How does a small helical protein grip a surface that is part oily and part polar? The site on HutX, a heme utilization carrier protein from Gammaproteobacteria, sets leucines and an isoleucine among charged and hydrogen-bonding groups, mostly on two helices. A binder must cover the hydrocarbon without stranding polar atoms away from water.

Target sequence: MTQPQLSLPGSDAKALMQLLATWDNTTTIVLHGGCVFEFKGPFPAGKEGEGYFNLDGPVPGFHGHIRLDAVDHIYLQSRQHRGRDSHAFCFQDKQGDNIFKVFLGRDSNGQLLESQLKTYLNIRDTLSLPNTGADQ

Starting binder: SRRHRKLQKLTRYILENGLPEKVEEFREALKKVRRARLAHIAIIIGQPEKTAPKLAELLNKVLKQVKADAIRNNTFPDSDDD

The two are predicted to dock like this:
């Protein structure tokens, strides 16, 4: 069962990917059958056509087609990883399984890029209720 | 919906042209859209290529204020008008 708290509806997927296309140093993870494929660097620019958002780049080695109606929601994942804050947009299907994730980028010192972090937190805060809904 | 599309266009227009005098128009338009649409506006404000950074910060403060006021007053619209 999905946990849709702190999630964008799937109808926001196009606008979100348009924002991501302005970001560098991100990590896109595709998950399938226990396997993980990682694409590090700029998120490709894309264009909607025939029910897909088509990642055309130019980003060497990263091209693809995102079927928009496969994305039920986008979960905002925030956790600690190896002692560092980690934030990702998790594009999920109706079962709550990840289709792919996009992690915020880091500089050469391993620190989250400030402009990406500020934007991520602004989106998350808009989804959240003051003083969290966990107590209710 | 028409109100959400108008708000999206207004938001981009303010940021692209640096129009702080239109912030009150933005505030009033925000009050007319459903809660679920507010995160989409935060996505638009976060597109830095065409965003004036200090004006984007101001629009985000207004967005948070409108959300907080609507929560306190229980005044979110049930649906967008058309």
């Amino acid at each position: 069962m999905t946990q849709p708290q702190l999630s964008l509806p799937g109808s926001d997927a196009k606008a979100l990917m348009q924002l991501l296309a302005t970001w560098d140093n991100t990590t896109t993870i595709v998950l399938h059958g226990g396997c993980v494929f990682e694409f590090k660097g700029p998120f490709p620019a894309g264009k909607e056509g025939e029910g897909y958002f088509n990642l055309d780049g130019p980003v060497p080695g990263f091209h693809g087609h995102i079927r928009l109606d496969a994305v039920d929601h986008i979960y905002l994942q925030s956790r600690q990883h190896r002692g560092r804050d980690s934030h990702a947009f998790c594009f999920q299907d109706k079962q709550g399984d990840n289709i792919f994730k996009v992690f915020l980028g880091r500089d050469s010192n391993g620190q989250l890029l400030e402009s990406q972090l500020k934007t991520y937190l602004n989106i998350r805060d808009t989804l959240s209720l003051p003083n969290t809904g966990a107590d209710q | 919906s028409r109100r959400h599309r108008k708000l999206q266009k207004l938001t981009r227009y303010i940021l692209e042209n640096g129009l702080p005098e239109k912030v009150e128009e933005f505030r009033e338009a925000l009050k007319k859209v459903r809660r679920a649409r507010l995160a989409h506006i935060a996505i638009i404000i976060g597109q830095p290529e065409k965003t004036a950074p200090k004006l984007a910060e101001l629009l985000n403060k207004v967005l948070k204020q409108v959300k907080a006021d609507a929560i306190r007053n229980n005044t979110f619209p049930d649906s967008d008008d058309d």

Every structure and binding effect here is computed, and none is measured. The binder meets the site with its third helix (including positions 35 to 48) and its fourth (including 56 to 71). Each design modifies the parent, the best binder so far.

## Design 1: R35L+K67R

Does R35L+K67R favour binding or disfavour it?

Prediction: It strongly disfavours it. In the parent, Arg35 rests on target Leu129, while Lys67 hydrogen-bonds to the backbone of target Asp125, Thr126 and Ser128. The variant has no reliable pose, so neither substitution can be singled out.

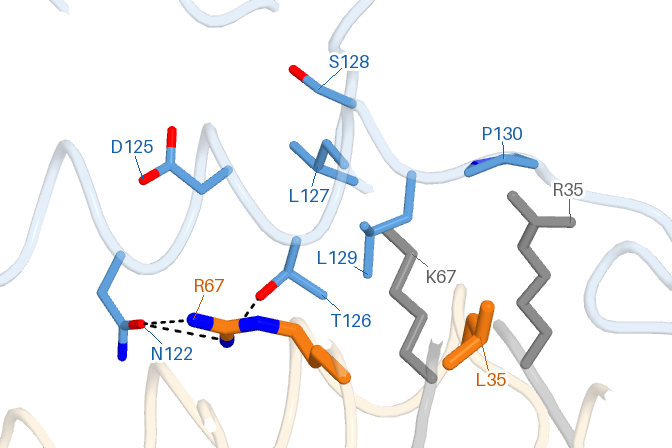
R35L+K67R near target Asp125 to Pro130, with old side chains gray, new ones orange and target residues blue. Dashes in these pictures mark polar contacts in a single prediction; some don't hold up in repeat predictions, and the text doesn't count them.

## Design 2: G46N+K64S

After G46N+K64S, does the binder attach better?

Prediction: No, far less well, with no dependable placement. Binder Gly46 only grazes target Leu19 and Thr119, and asparagine may crowd them. Serine cannot reproduce Lys64's salt bridge to target Asp125.

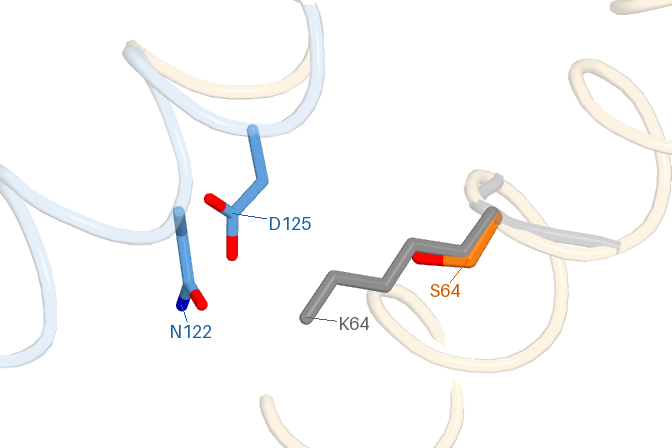
K64S overlaid on the parent's pose, beside target Asn122 and Asp125.

## Design 3: A56Y

Does A56Y retain, exceed or fall short of the parent's binding?

Prediction: It far exceeds it and becomes the parent. Binder Ala56 has no stable contact, whereas tyrosine hydrogen-bonds to target Asn122 and to both the side chain and backbone of Thr119. Binder Leu38 also gains packing on target Thr126. These gains apparently outweigh losing Lys64's salt bridge and one of Lys67's backbone bonds.

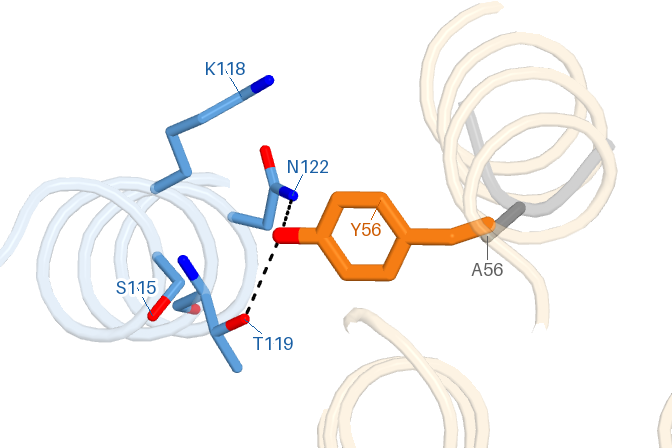
A56Y beside target Ser115, Lys118, Thr119 and Asn122.

## Design 4: L38F+K67R

Is L38F+K67R favourable for binding?

Prediction: It is very unfavourable. Binder Leu38 and Lys67 both lie against target Thr126. Enlarging both might crowd that spot, but the variant's placement is too uncertain to tell.

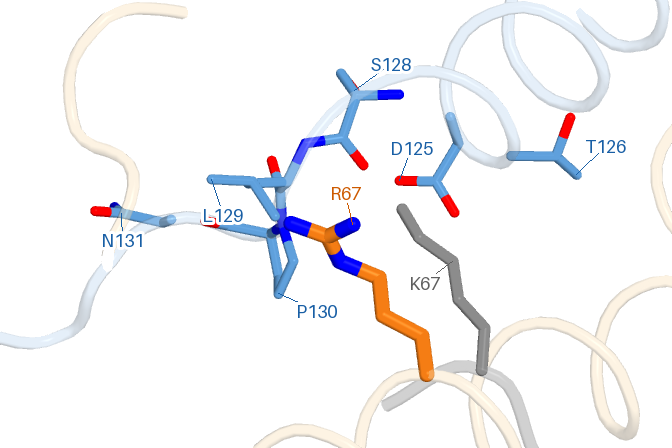
K67R overlaid on the parent's pose, near target Asp125, Thr126 and Ser128.

## Design 5: A42V

Does the binder hold on better with A42V?

Prediction: No, much less well. Binder Ala42 touches target Ile123, and valine reaches Asn122 too. But the binder shifts, and Tyr56 loses its hydrogen bonds to the target. In this parent, the extra bulk seems to disturb the fit.

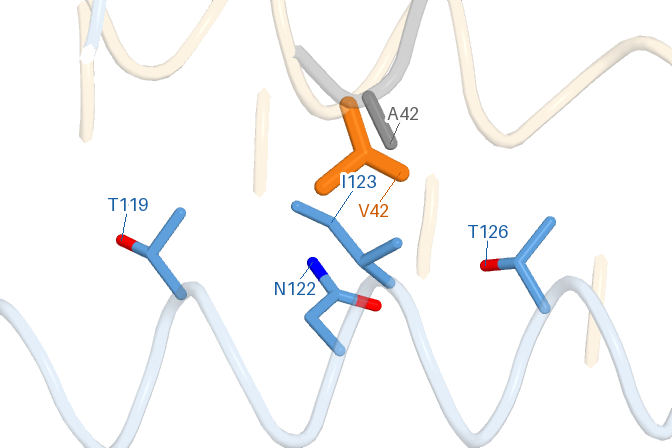
A42V among target Thr119, Asn122, Ile123 and Thr126.

## Design 6: A42V+Y56H

How does A42V+Y56H compare with the parent?

Prediction: It falls short. Valine again touches target Asn122 and Ile123, while the shorter histidine keeps none of Tyr56's bonds. Binder Glu57 also loses its salt bridge to target Lys118. The contacts do not explain why this setback is milder than with valine alone.

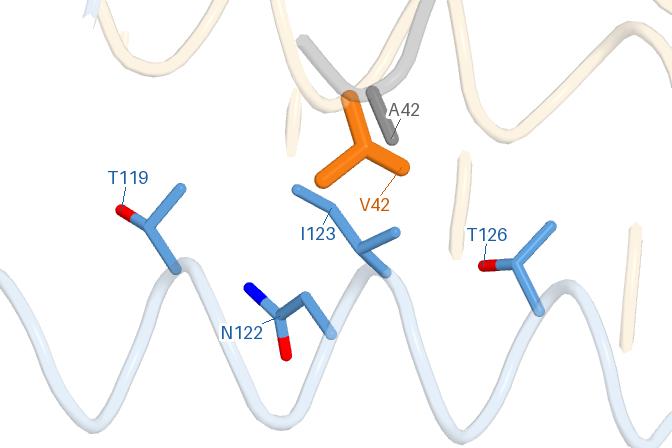
A42V near target Asn122, Ile123 and Thr126.

## Design 7: N60M+K67R

Does N60M+K67R help binding or hinder it?

Prediction: It helps, and both substitutions join the parent. Methionine replaces Asn60 against target Asn122, perhaps offering a more adaptable packing surface. Arg67 hydrogen-bonds to the backbone of target Thr126 and Ser128, where lysine bonds to Asp125 and Ser128; guanidinium suits such carbonyls. Binder Tyr56 gains packing on target Lys118 but loses its backbone bond to Thr119. The credit belongs to the pair.

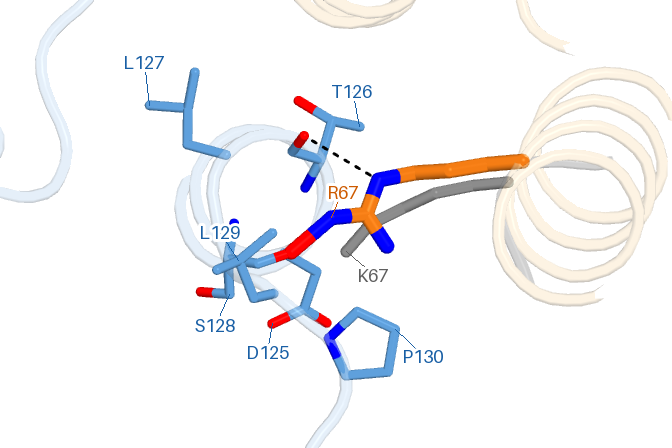
K67R beside target residues Asp125 to Pro130.

## Design 8: I43T+K64D

Is attachment any better after I43T+K64D?

Prediction: No, it is far worse, and no clear pose emerges. Binder Ile43 nestles among target Leu8, Ala15, Leu16, Leu19 and Ile123, a greasy patch that should suit threonine poorly. Aspartate replaces Lys64, now bonded to target Asn122, and may repel nearby Asp125.

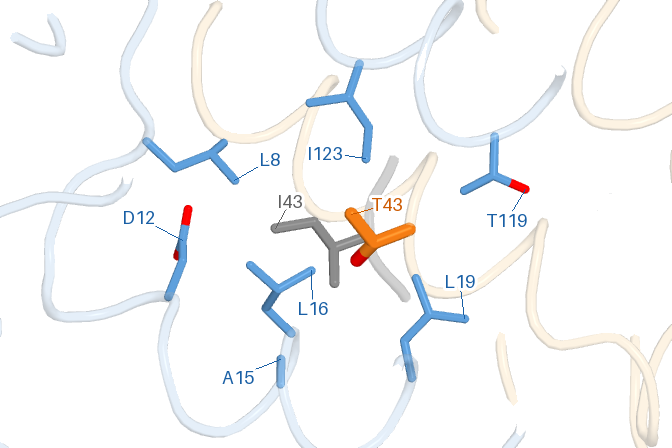
I43T among target Leu8, Ala15, Leu16, Leu19 and Ile123.

## Design 9: I43Y+M60T

Does I43Y+M60T match, surpass or trail the parent's binding?

Prediction: It trails far behind, without a trustworthy pose. Tyrosine may be too large and polar for Ile43's nonpolar seat, and threonine has less reach than Met60 toward target Asn122.

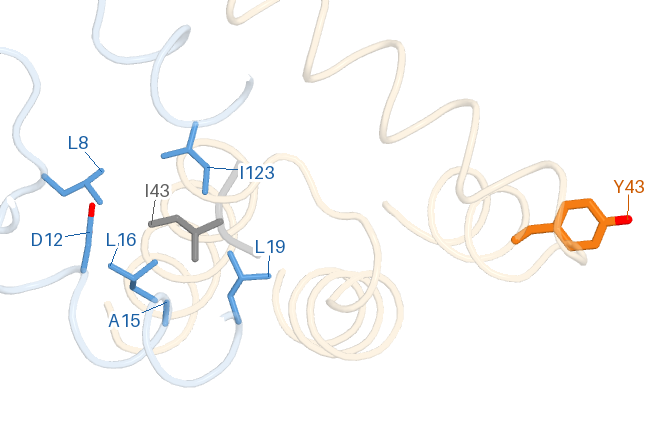
I43Y overlaid on the parent's pose, near target Leu16, Leu19 and Ile123.

## Design 10: Y56F+K64R

Does Y56F+K64R work for binding or against it?

Prediction: Strongly against it. Phenylalanine keeps Tyr56's packing on target Lys118 but lacks the hydroxyl that bonds to Asn122. Arg64 preserves lysine's own bond to that asparagine. The missing hydroxyl is a suspect, though this pair cannot isolate it.

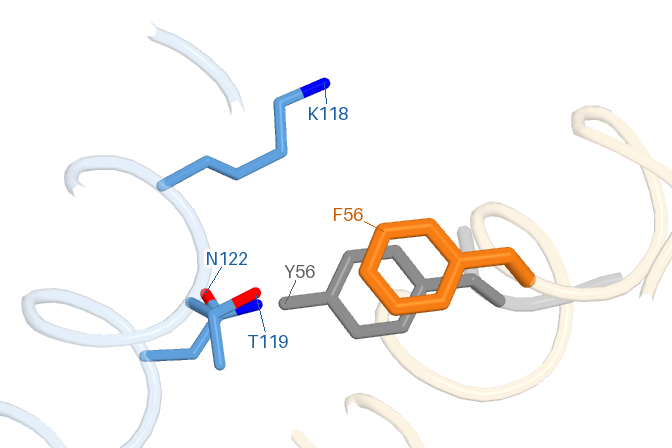
Y56F beside target Lys118, Thr119 and Asn122.

## Design 11: A39Q+I71S

Does A39Q+I71S give a firmer hold?

Prediction: No, a much weaker one, with no settled position. Binder Ala39 sits against target Leu127, and Ile71 against Pro130. Both nonpolar contacts are handed to polar side chains, probably a poor match.

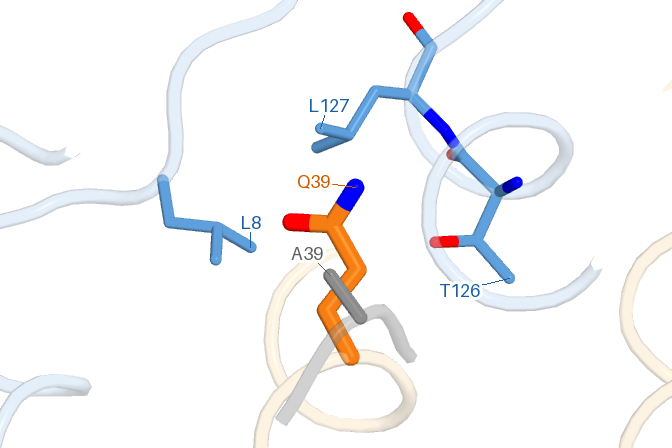
A39Q overlaid on the parent's pose, near target Leu8, Thr126 and Leu127.

## Design 12: A39I+E57V

Where does A39I+E57V stand relative to the parent's binding?

Prediction: Far below it, again with an uncertain pose. Isoleucine keeps binder position 39 nonpolar but adds bulk against target Leu127. Valine removes the charge that pairs Glu57 with target Lys118. Either could be responsible.

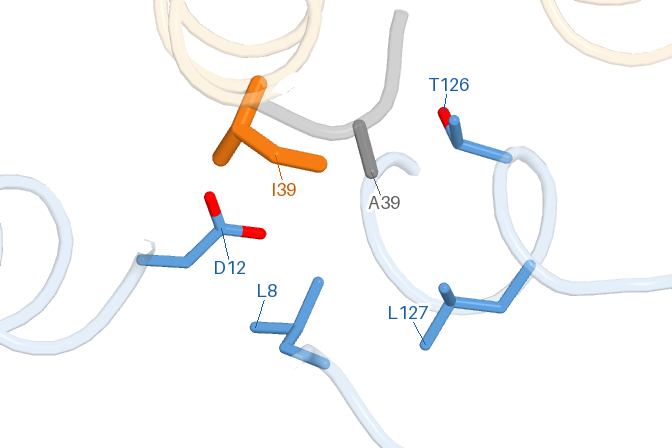
A39I near target Leu8, Asp12, Thr126 and Leu127.

## Design 13: A39K+G46S

Is binding favoured or disfavoured by A39K+G46S?

Prediction: It is heavily disfavoured, and no convincing complex forms. Lysine brings length and charge toward target Leu127, while serine adds a side chain near Leu19 and Thr119. Polar, nonpolar and charged replacements of binder Ala39 all fare badly, suggesting limited room, although each comes with another substitution.

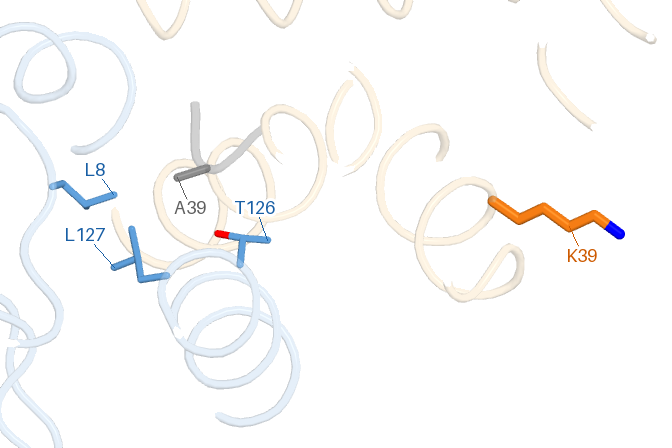
A39K overlaid on the parent's pose, beside target Leu8, Thr126 and Leu127.

## Design 14: Y56E+R67T

With Y56E+R67T, does the binder attach better than before?

Prediction: No, far less well. Glutamate finds no lasting partner, giving up Tyr56's contacts with target Lys118 and Asn122. Threonine touches target Leu129 but loses Arg67's backbone hydrogen bonds, presumably for lack of reach.

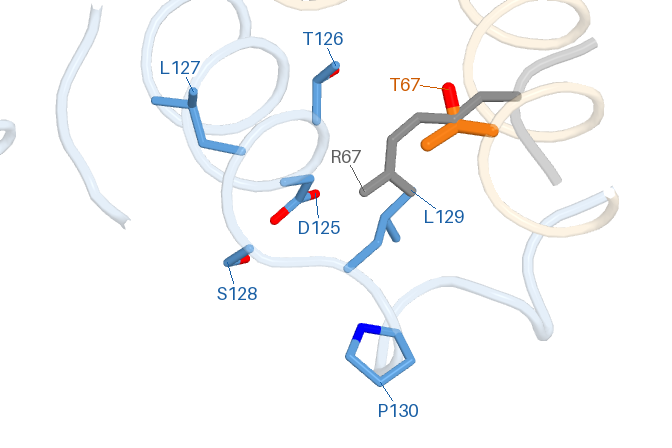
R67T beside target residues Asp125 to Pro130.

## Design 15: Q47P+P48I

Does Q47P+P48I keep, raise or lower the parent's binding?

Prediction: It lowers it sharply. Binder Gln47 lies on target Gln18 and Leu19, whereas proline meets Leu19 and Thr22. Position 48 has no consistent contact before or after. Moving the proline may reshape the third helix: the binder shifts, and His40 loses its hydrogen bond to target Asp12.

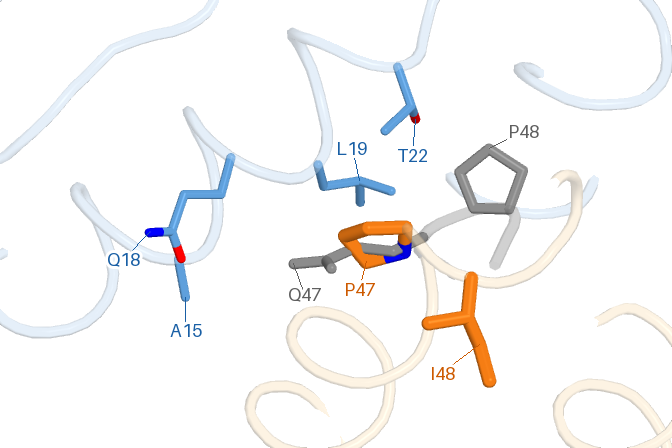
Q47P+P48I near target Ala15, Gln18, Leu19 and Thr22.

## Design 16: Q47M

Does Q47M favour binding or disfavour it?

Prediction: It greatly disfavours it. Methionine keeps glutamine's contacts and adds target Ala15. Elsewhere, despite some new contacts, binder Tyr56 lets go of target Lys118 and Asn122, and Arg35 loses its backbone bond to target Ser128. A local gain seems to come at a distant cost.

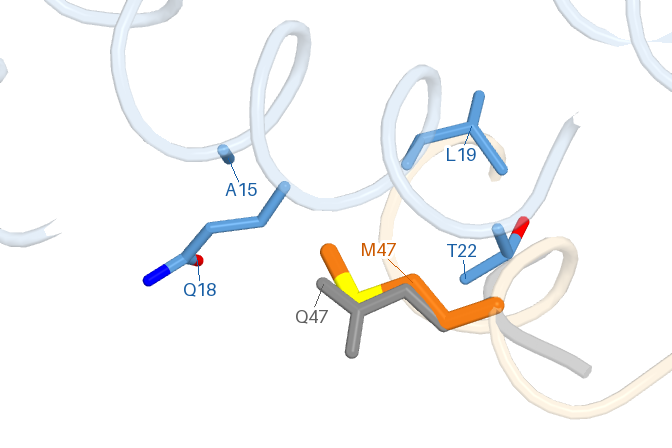
Q47M beside target Ala15, Gln18, Leu19 and Thr22.

## Design 17: Y56A+I71L

Does Y56A+I71L improve attachment?

Prediction: No, it stays about the same, and the parent is kept. Alanine gives up Tyr56's contacts, and leucine only brushes target Pro130, where Ile71 packs. Binder Lys64, however, packs on target Asn122 and regains its salt bridge to Asp125, which may compensate. Tyrosine is apparently dispensable in this setting.

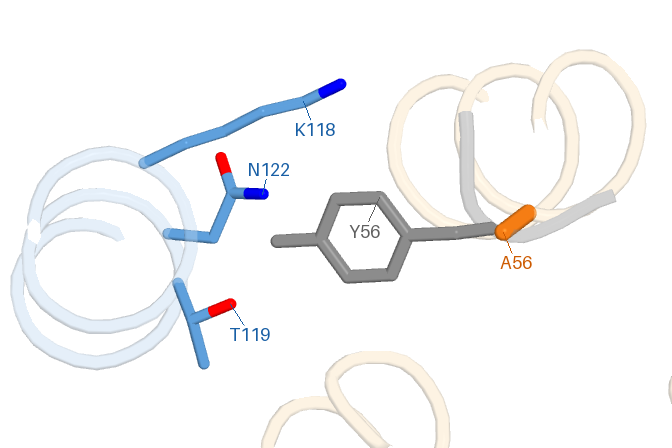
Y56A near target Lys118, Thr119 and Asn122.

## Design 18: A42V+Q47M

Does A42V+Q47M retain, exceed or fall short of the parent's binding?

Prediction: It exceeds it, and both substitutions are kept. Binder Val42 extends alanine's contact with target Ile123 to Asn122 and Thr126. Met47 adds target Ala15 to Gln18 and Leu19, and Tyr56 stays engaged. Each substitution fares badly alone, valine in an earlier parent. Added bulk against both target helices may seat the binder more evenly, though the contacts do not establish this.

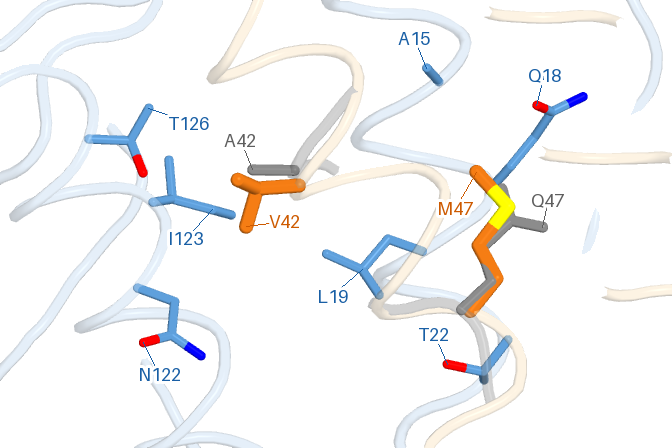
A42V+Q47M near target Ala15, Gln18, Leu19, Asn122, Ile123 and Thr126.

The best design overall carries A42V+Q47M+A56Y+N60M+K67R. It has a confidently modelled interface and is predicted to bind far better than the starting binder.

Final sequence: SRRHRKLQKLTRYILENGLPEKVEEFREALKKVRRARLAHIVIIIGMPEKTAPKLYELLMKVLKQVRADAIRNNTFPDSDDD

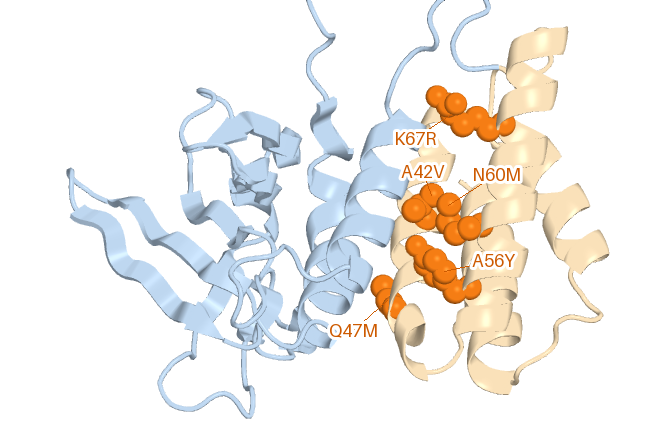
The final complex, with the target pale blue, the binder pale orange and side chains that differ from the start shown as orange spheres.

What, then, does HutX want? On the binder's third helix, the predictions favour an aliphatic Ile43 in the patch around target Leu19 and Ile123, with small Ala39 and Gly46 nearby. Val42 and Met47 extend the packing when introduced together. At the edges, binder His40 bonds to target Asp12, and Glu49 and Lys50 pair with target Lys118 and Asp24, respectively.

On the fourth helix, they favour long side chains that reach the target's polar groups: Tyr56 to Thr119 and Asn122, Glu57 to Lys118, Met60 and Lys64 to Asn122, and Arg67 to the backbone around Thr126. Nonpolar Ile71 covers target Pro130.

They discourage bulk at binder positions 39 and 46, polar replacements at 43, shortening 64 or 67, and moving the proline at 48, though all that evidence comes from paired substitutions. Above all, they favour judging a side chain in context, since an added contact can cost others across the interface.